Biochemist: The target is a putative auto-transporter adhesin head GIN domain-containing protein from Bacteroidota.

Target sequence: MKKVFAILIIMAFFSCKKENMFDCFKGTGDIISKKIELAEFQTLYIEDKFDVNIFHDSIDFIEISAGENLIPSIIVENKNGTLSIRNDNKCNWTRSYRKLISLDVHTQNLNKIEIYGPSDIFFHDTLSVDTFYIDIRTGASSVYAKLDCNASYFRVHSGTGTFKLEGHTQFNYVYSIGYGFVYSHNFIATNCQVINNSTGDCFVYASDKLQVEYNSVGNIYYYGNPETIEILEQSTGKILAME

Starting minibinder: GDDDDDRLKLKFVVHDLRFEFRKKKKKEEKEKGSGLTPDEFHEEVERELEEFVSQYTLEELQEILAAVQ

The predicted pose of the binder on its target:
């Protein structure tokens, strides 16, 4: 009895490790969904590649839709108000393991998104908060955000990140380097501060004050007929009034 | 209310101070040639701004901003 039990334990342990190493050549399985209830969080930290859908809700939870063999490798951690999501799959180098993983994030009070990797973010509801931050730290991510806030911060720190923004704020801060593009002309702001160090363009709205800095070849297009325009440093990029 | 108005006023003041801090730091960067990447420069300005703003009240920050503009 002890020898058989020990063999079963060893086989279970070895099978688990072996399955993780050699499963790279299996398909991802049928698409299934897994719902995880969450404690309240305010920060979403995304690594790796996901399609992320943001919903406002009265409770906090996430629903993961992916091939059944991918689900165990999708790590969801919620600590100290930060929801962190990554893909620990050892097989991400294979074509079959690059298949789309969808995350439906239901949030009461999200006010910050940090993106490390080529995830795309789609707001399905307008989020209403005092202050909102979205940072594209690495990768080629697209963020389609809908917001009503008093202050907003949209920053591309590297790579080919894109923001497409709509809604309303009092103050909008736009920061872009590398090859970033920021489409913020449908995001209605009283004051806007733009730092464009990118080869890509920024489109912004300001009805009162526009402060711009540009240090690269990307243009700044502005809407809203601001009463005050302040400019710091010029390069080959242009600042162009739009209607 | 009044507290919400002061919070919004603080944000506008802080953003105007950021613009002035970047002017100053850009001049210093040209003189010293520190070799910071754009993102490193941005993070340094944000850190210094945060530290500076934490030392003063809204009224004091408004006075400082008026003096440097």
């Amino acid at each position: 009895m002890k020898k058989v039990f020990a063999i079963l334990i060893i086989m279970a342990f070895f099978s688990c490790k072996k399955e993780n190493m050699f499963d790279c050549f299996k398909g991802t399985g049928d698409i299934i969904s897994k719902k995880i209830e969450l404690a309240e969080f305010q920060t979403l930290y995304i690594e790796d590649k996901f399609d992320v859908n943001i919903f406002h809700d009265s409770i906090d939870f996430i629903e993961i839709s992916a091939g059944e063999n991918l689900i165990p490798s999708i790590i969801v951690e919620n600590k100290n108000g930060t929801l962190s999501i990554r893909n620990d799959n050892k097989c991400n180098w294979t074509r079959s393991y690059r298949k789309l993983i969808s995350l439906d994030v239901h949030t009461q009070n999200l006010n910050k998104i940090e993106i490390y990797g080529p995830s795309d973010i789609f707001f399905h509801d307008t989020l209403s908060v005092d202050t909102f931050y979205i940072d594209i730290r690495t990768g080629a991510s697209s963020v389609y955000a809908k917001l009503d806030c008093n202050a907003s911060y949209f920053r591309v720190h590297s790579g080919t990140g894109t923001f497409k923004l709509e809604g309303h704020t009092q103050f909008n801060y736009v920061y872009s380097i590398g090859y970033g593009f920021v489409y913020s002309h449908n995001f209605i702001a009283t004051n806007c501060q733009v730092i464009n160090n990118s080869t890509g363009d920024c489109f912004v709205y300001a009805s009162d004050k526009l402060q711009v800095e540009y240090n690269s070849v990307g243009n700044i297009y502005y809407y809203g007929n601001p009463e005050t325009i302040e400019i710091l440093e010029q390069s080959t990029g242009k600042i162009l009034a739009m209607e | 209310g009044d507290d919400d108005d002061d919070r919004l006023k603080l944000k506008f003041v802080v953003h105007d101070l950021r613009f002035e801090f970047r002017k100053k730091k850009k001049k210093e960067e040209k003189e010293k040639g520190s070799g910071l990447t754009p993102d490193e420069f941005h993070e340094e300005v944000e850190r210094e701004l945060e530290e500076f703003v934490s030392q003063y009240t809204l009224e004091e920050l408004q006075e400082i901003l008026a003096a440097v503009q």

Structural biologist: Every structure here is predicted, and each verdict on binding is computed from the modelled interface rather than measured.

Biochemist: Phe12, in the binder's first helix, rests against the target's Gln170, Phe171 and Asn191. With F12K, is predicted binding increased, decreased or unchanged?

Structural biologist: Greatly decreased. The variant finds no reliable placement, suggesting that this design depends on the ring's packing.

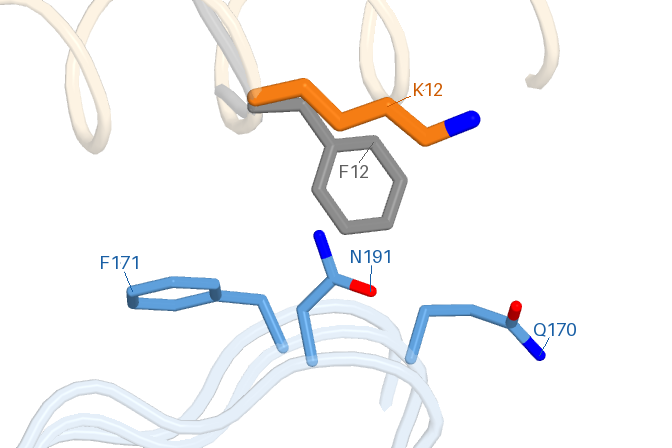
F12K overlaid on the earlier pose, with the old side chain gray, the new one orange, and target residues Gln170, Phe171 and Asn191 blue. Each close-up shows one of several predicted models, with close polar atoms joined by dashes; the discussion ignores those that don't recur across predictions.

Biochemist: Binder His15 hydrogen-bonds to the target's Tyr153, touches Phe171, and makes a backbone hydrogen bond with Gln193. Does H15E damage binding?

Structural biologist: It does; predicted binding suffers badly, with no dependable pose. A carboxylate probably suits these aromatic neighbors poorly.

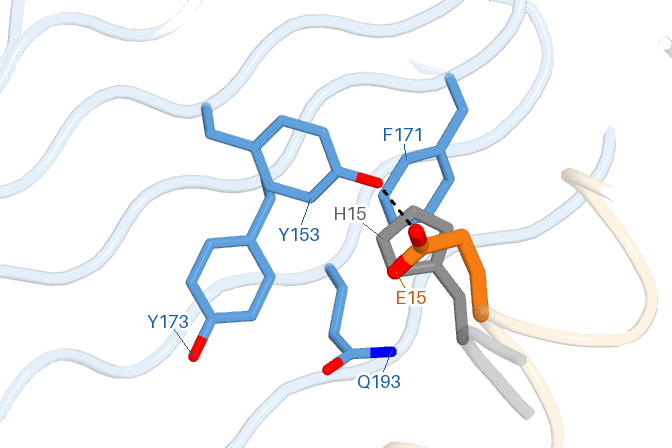
H15E beside target Tyr153, Phe171, Tyr173 and Gln193.

Biochemist: Binder Arg18 lies against the target's Tyr173. Does R18M push affinity up or down?

Structural biologist: Far down in the prediction, and the docking becomes uncertain. Methionine offers length, but perhaps this spot needs arginine's flat, charged tip.

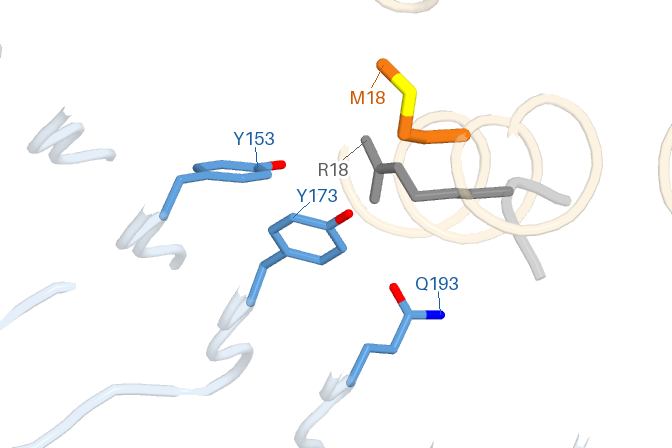
R18M near target Tyr153, Tyr173 and Gln193.

Biochemist: His42, in the binder's second helix, hydrogen-bonds to the target's Tyr173 and touches Tyr175. Does the H42D variant bind less or more avidly?

Structural biologist: More avidly, the model says. Aspartate keeps both contacts and adds a salt bridge to the target's Arg155, which likely explains the gain. This becomes the current lead.

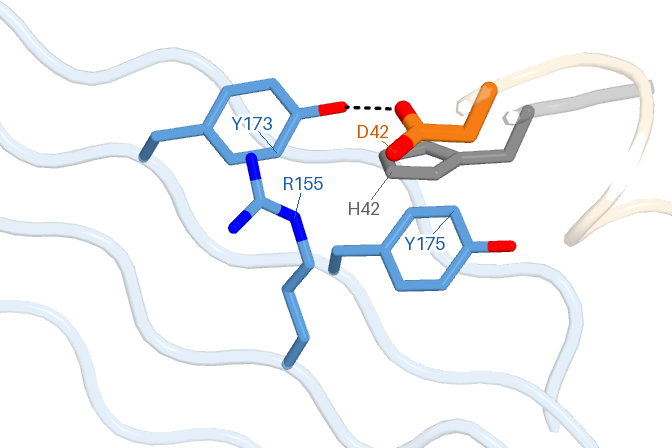
H42D with target Arg155, Tyr173 and Tyr175.

Biochemist: In that design, binder Phe12 touches the target's Gln170, Thr190 and Asn191. What does F12K do to affinity here?

Structural biologist: It sharply reduces predicted affinity, leaving no trustworthy pose. The new salt bridge apparently cannot compensate for losing the ring.

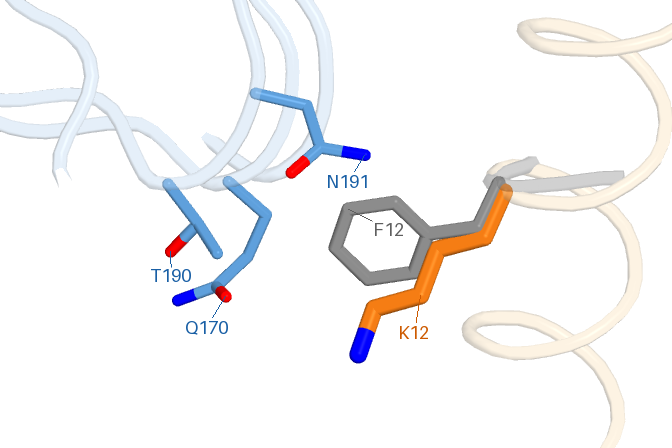
F12K overlaid on the earlier pose, near target Gln170, Thr190 and Asn191.

Biochemist: F12Y adds a hydroxyl to that same ring. Should it keep, gain or lose binding?

Structural biologist: It is expected to lose a great deal, with no clear docking. Aromaticity alone seems insufficient; the hydroxyl may be hard to accommodate.

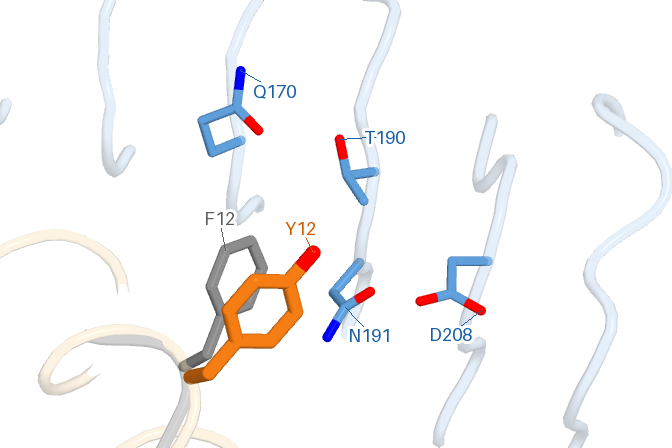
F12Y overlaid on the earlier pose, near target Gln170, Thr190, Asn191 and Asp208.

Biochemist: F12N puts a small amide against those polar target residues. How would you classify its effect?

Structural biologist: Predicted binding is greatly decreased, and the placement is unreliable. Asparagine may be too small to replace the ring's packing.

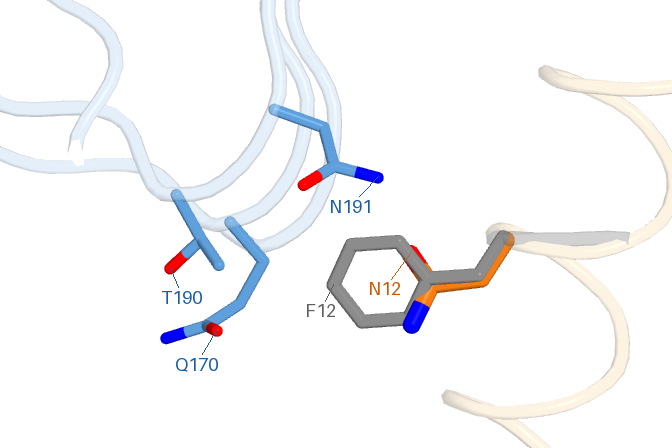
F12N overlaid on the earlier pose, beside target Gln170, Thr190 and Asn191.

Biochemist: Glu46, in the binder's second helix, only grazes the target's Arg155. Is E46K damaging?

Structural biologist: Yes, modelled binding suffers. Lysine makes no lasting target contact, and its positive charge is probably unwelcome near that arginine.

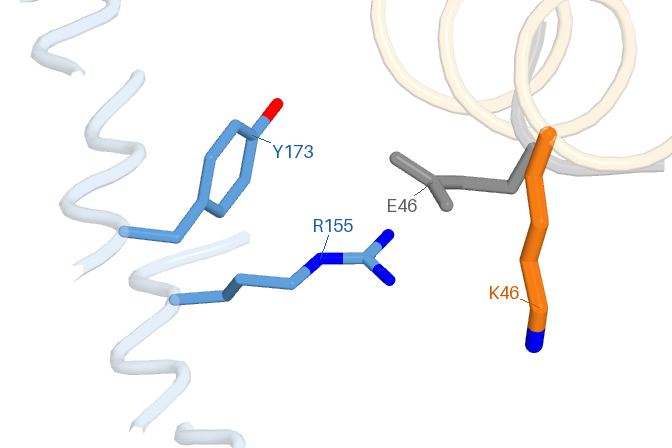
E46K near target Arg155 and Tyr173.

Biochemist: And does E46N, a neutral replacement for that glutamate, move affinity up or down?

Structural biologist: Neither direction, the prediction suggests. Asparagine also just brushes Arg155, so avoiding positive charge seems to matter more than supplying negative charge. The current lead keeps Glu46.

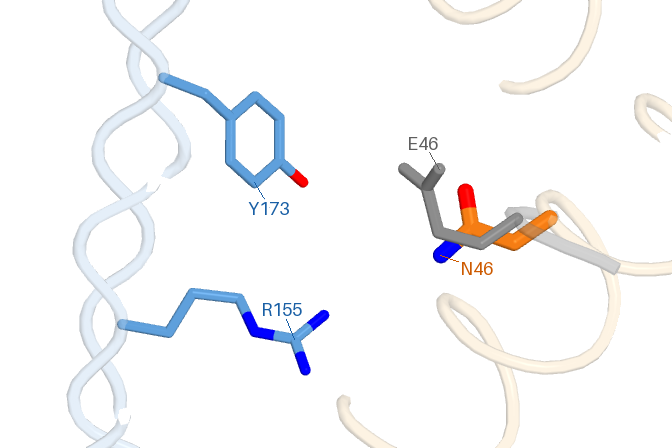
E46N near target Arg155 and Tyr173.

Biochemist: Phe19, in the binder's first helix, packs against the target's Gln193, Gln211, Glu230 and Leu232. Is F19Q a weaker or stronger binder than the current lead?

Structural biologist: Much weaker, as modelled, without a convincing pose. A flexible, polar side chain probably cannot cover this patch as the ring does.

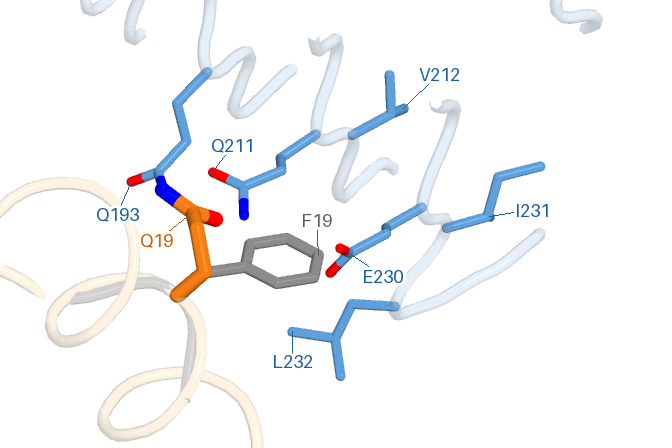
F19Q overlaid on the earlier pose, among target Gln193, Gln211, Val212, Glu230, Ile231 and Leu232.

Biochemist: Binder Arg22 touches the target's Ile195 and forms a salt bridge with Glu213. What does R22E do?

Structural biologist: It cuts predicted affinity steeply, and the pose is uncertain. Reversing the charge presumably turns attraction to Glu213 into repulsion.

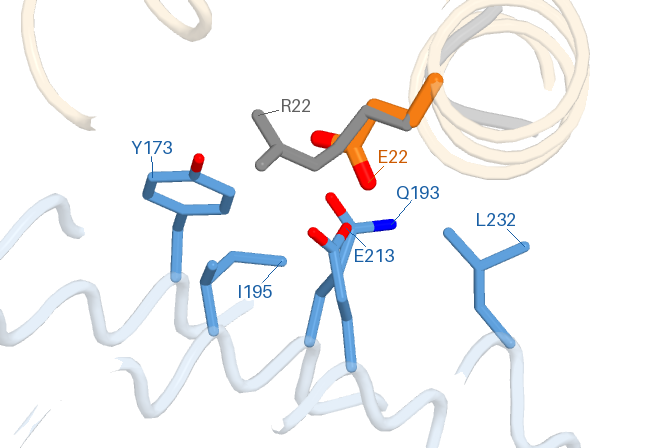
R22E overlaid on the earlier pose, near target Tyr173, Gln193, Ile195, Glu213 and Leu232.

Biochemist: Back at binder Phe12, against the target's Gln170, Thr190 and Asn191, would F12L keep, gain or lose binding?

Structural biologist: It is likely to lose heavily, again with no secure placement. In this background, hydrophobicity alone doesn't appear to replace phenylalanine's shape.

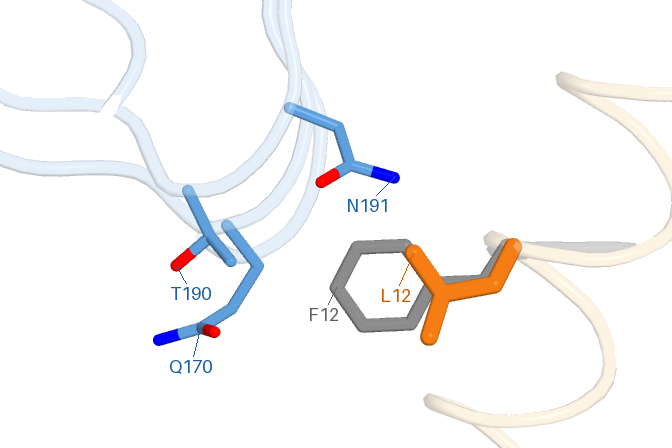
F12L overlaid on the earlier pose, beside target Gln170, Thr190 and Asn191.

Biochemist: In the current lead, His15 touches the target's Phe171 and makes a backbone hydrogen bond with Gln193. Does H15F increase binding, decrease it or leave it unchanged?

Structural biologist: Predicted binding increases. Phenylalanine keeps both contacts and also packs against the target's Asn172, Asn191, Cys192 and Gln193, so the larger, nonpolar ring seems to fill this site better. Meanwhile, binder Phe12 loses touch with Gln170. The current lead now carries H42D and H15F.

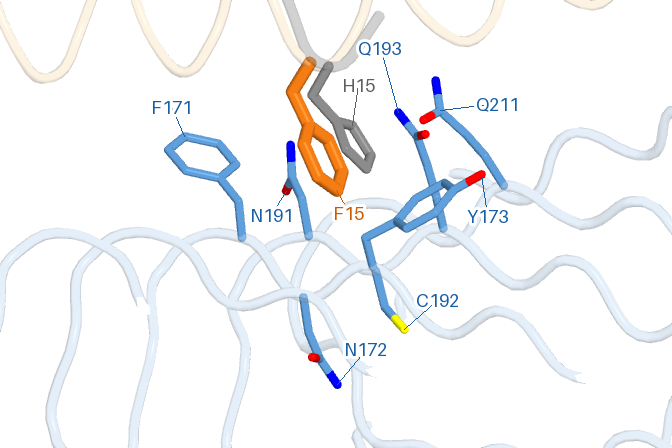
H15F among target Phe171, Asn172, Tyr173, Asn191, Cys192, Gln193 and Gln211.

Biochemist: Binder Phe19 now lies on the target's Gln211, Val212, Glu230 and Leu232. Does F19H hurt binding?

Structural biologist: Yes, severely, in the prediction. Histidine still touches Gln211 and Glu230, even hydrogen-bonding to the latter, but loses Val212 and Leu232. As with glutamine, polarity seems a poor trade for nonpolar packing.

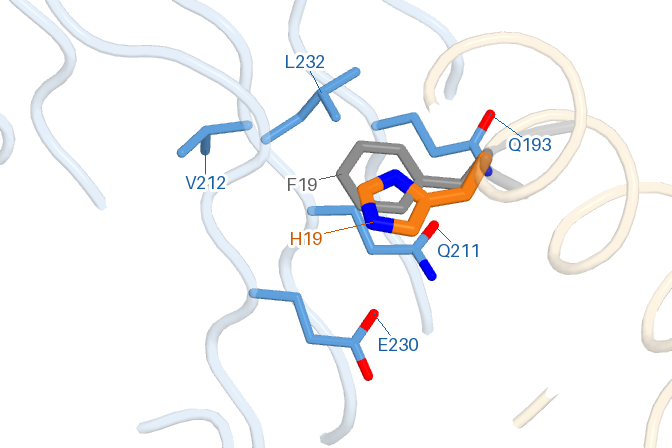
F19H with target Gln193, Gln211, Val212, Glu230 and Leu232.

Biochemist: Ser34, in a binder loop, has no persistent target contact. Which way does S34T push affinity?

Structural biologist: Predicted affinity hardly moves. Threonine doesn't engage the target either, and the mutation isn't retained.

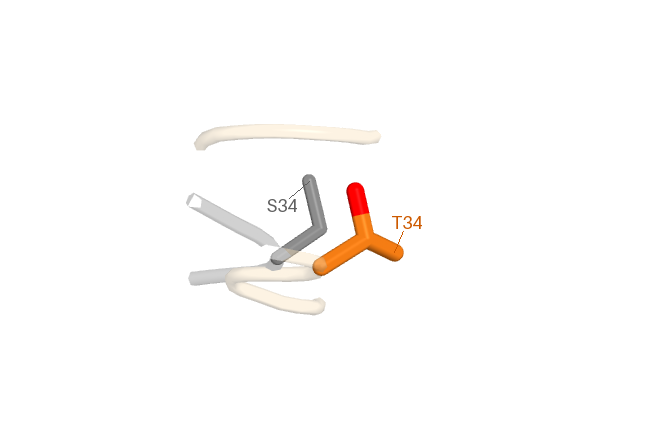
S34T, with no target residue close enough to draw.

Biochemist: Binder Asp42 pairs with the target's Arg155, hydrogen-bonds to Tyr173 and touches Tyr175. Does D42E bind less or more avidly?

Structural biologist: Less avidly, by prediction. Glutamate keeps all those interactions, so the contacts don't explain the loss. Its longer, more flexible side chain may cost more to hold in place. Asp42 stays.

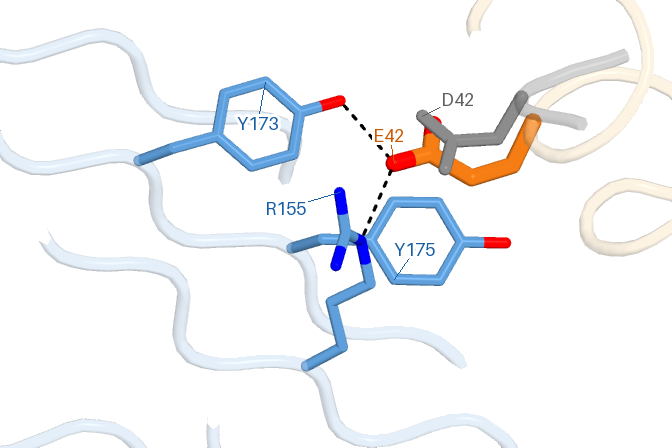
D42E with target Arg155, Tyr173 and Tyr175.

Biochemist: Binder Phe12 now packs only against the target's Phe171. What does F12K do to affinity in this setting?

Structural biologist: It raises predicted affinity substantially and becomes the current lead. Lysine still touches Phe171, while binder Lys11 gains contact with the target's Ala151 and binder Arg18 hydrogen-bonds to Gln193. These contacts don't fully explain the gain, especially as Lys12 sits near the target's like-charged Lys209. Only H15F separates this variant from the previous F12K design, so Phe15 may have taken over the anchoring role, freeing position 12.

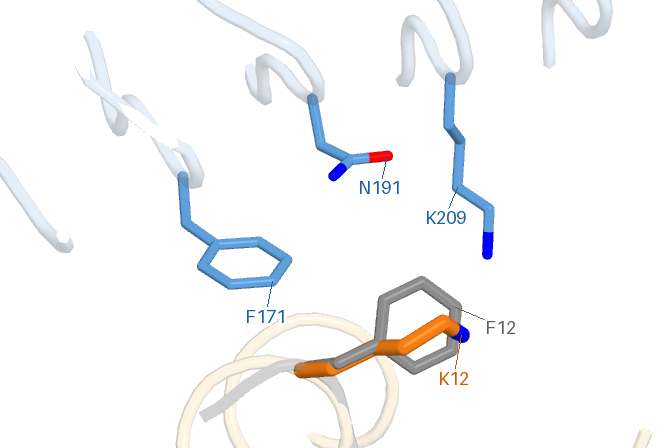
F12K near target Phe171, Asn191 and Lys209.

Biochemist: Which design is best overall?

Structural biologist: That one, combining H42D, H15F and F12K. It has a confidently modelled interface and is predicted to bind far better than the start.

Its sequence: GDDDDDRLKLKKVVFDLRFEFRKKKKKEEKEKGSGLTPDEFDEEVERELEEFVSQYTLEELQEILAAVQ

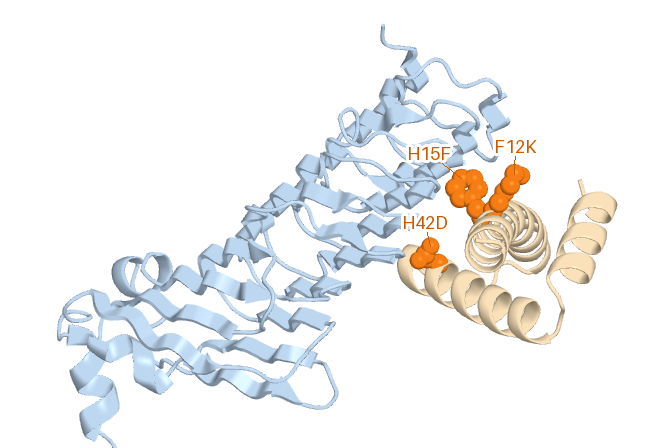
The final complex, with the target pale blue, the binder pale orange, and side chains that differ from the start as orange spheres.

Biochemist: So what does this target want from a binder?

Structural biologist: The predictions favor two nonpolar rings on the binder's first helix: Phe15 against the target's Phe171 and Asn191 through Gln193, and Phe19 against Gln211, Glu230 and Leu232. Beside them, they favor Arg18 by the target's Tyr153 and Tyr173, and Arg22 paired with Glu213. On the second helix, they favor a short acid, Asp42, facing the target's Arg155. Binder Lys11, Asp16, Lys26 and Asp39 add polar links, though no mutation tests them.

The predictions argue against acids at binder positions 15 and 22, methionine at 18, polar replacements at 19, a longer acid at 42 and positive charge at 46. Position 12 depends on its neighbor: with His15, phenylalanine beats every replacement tried, but with Phe15, lysine is favored.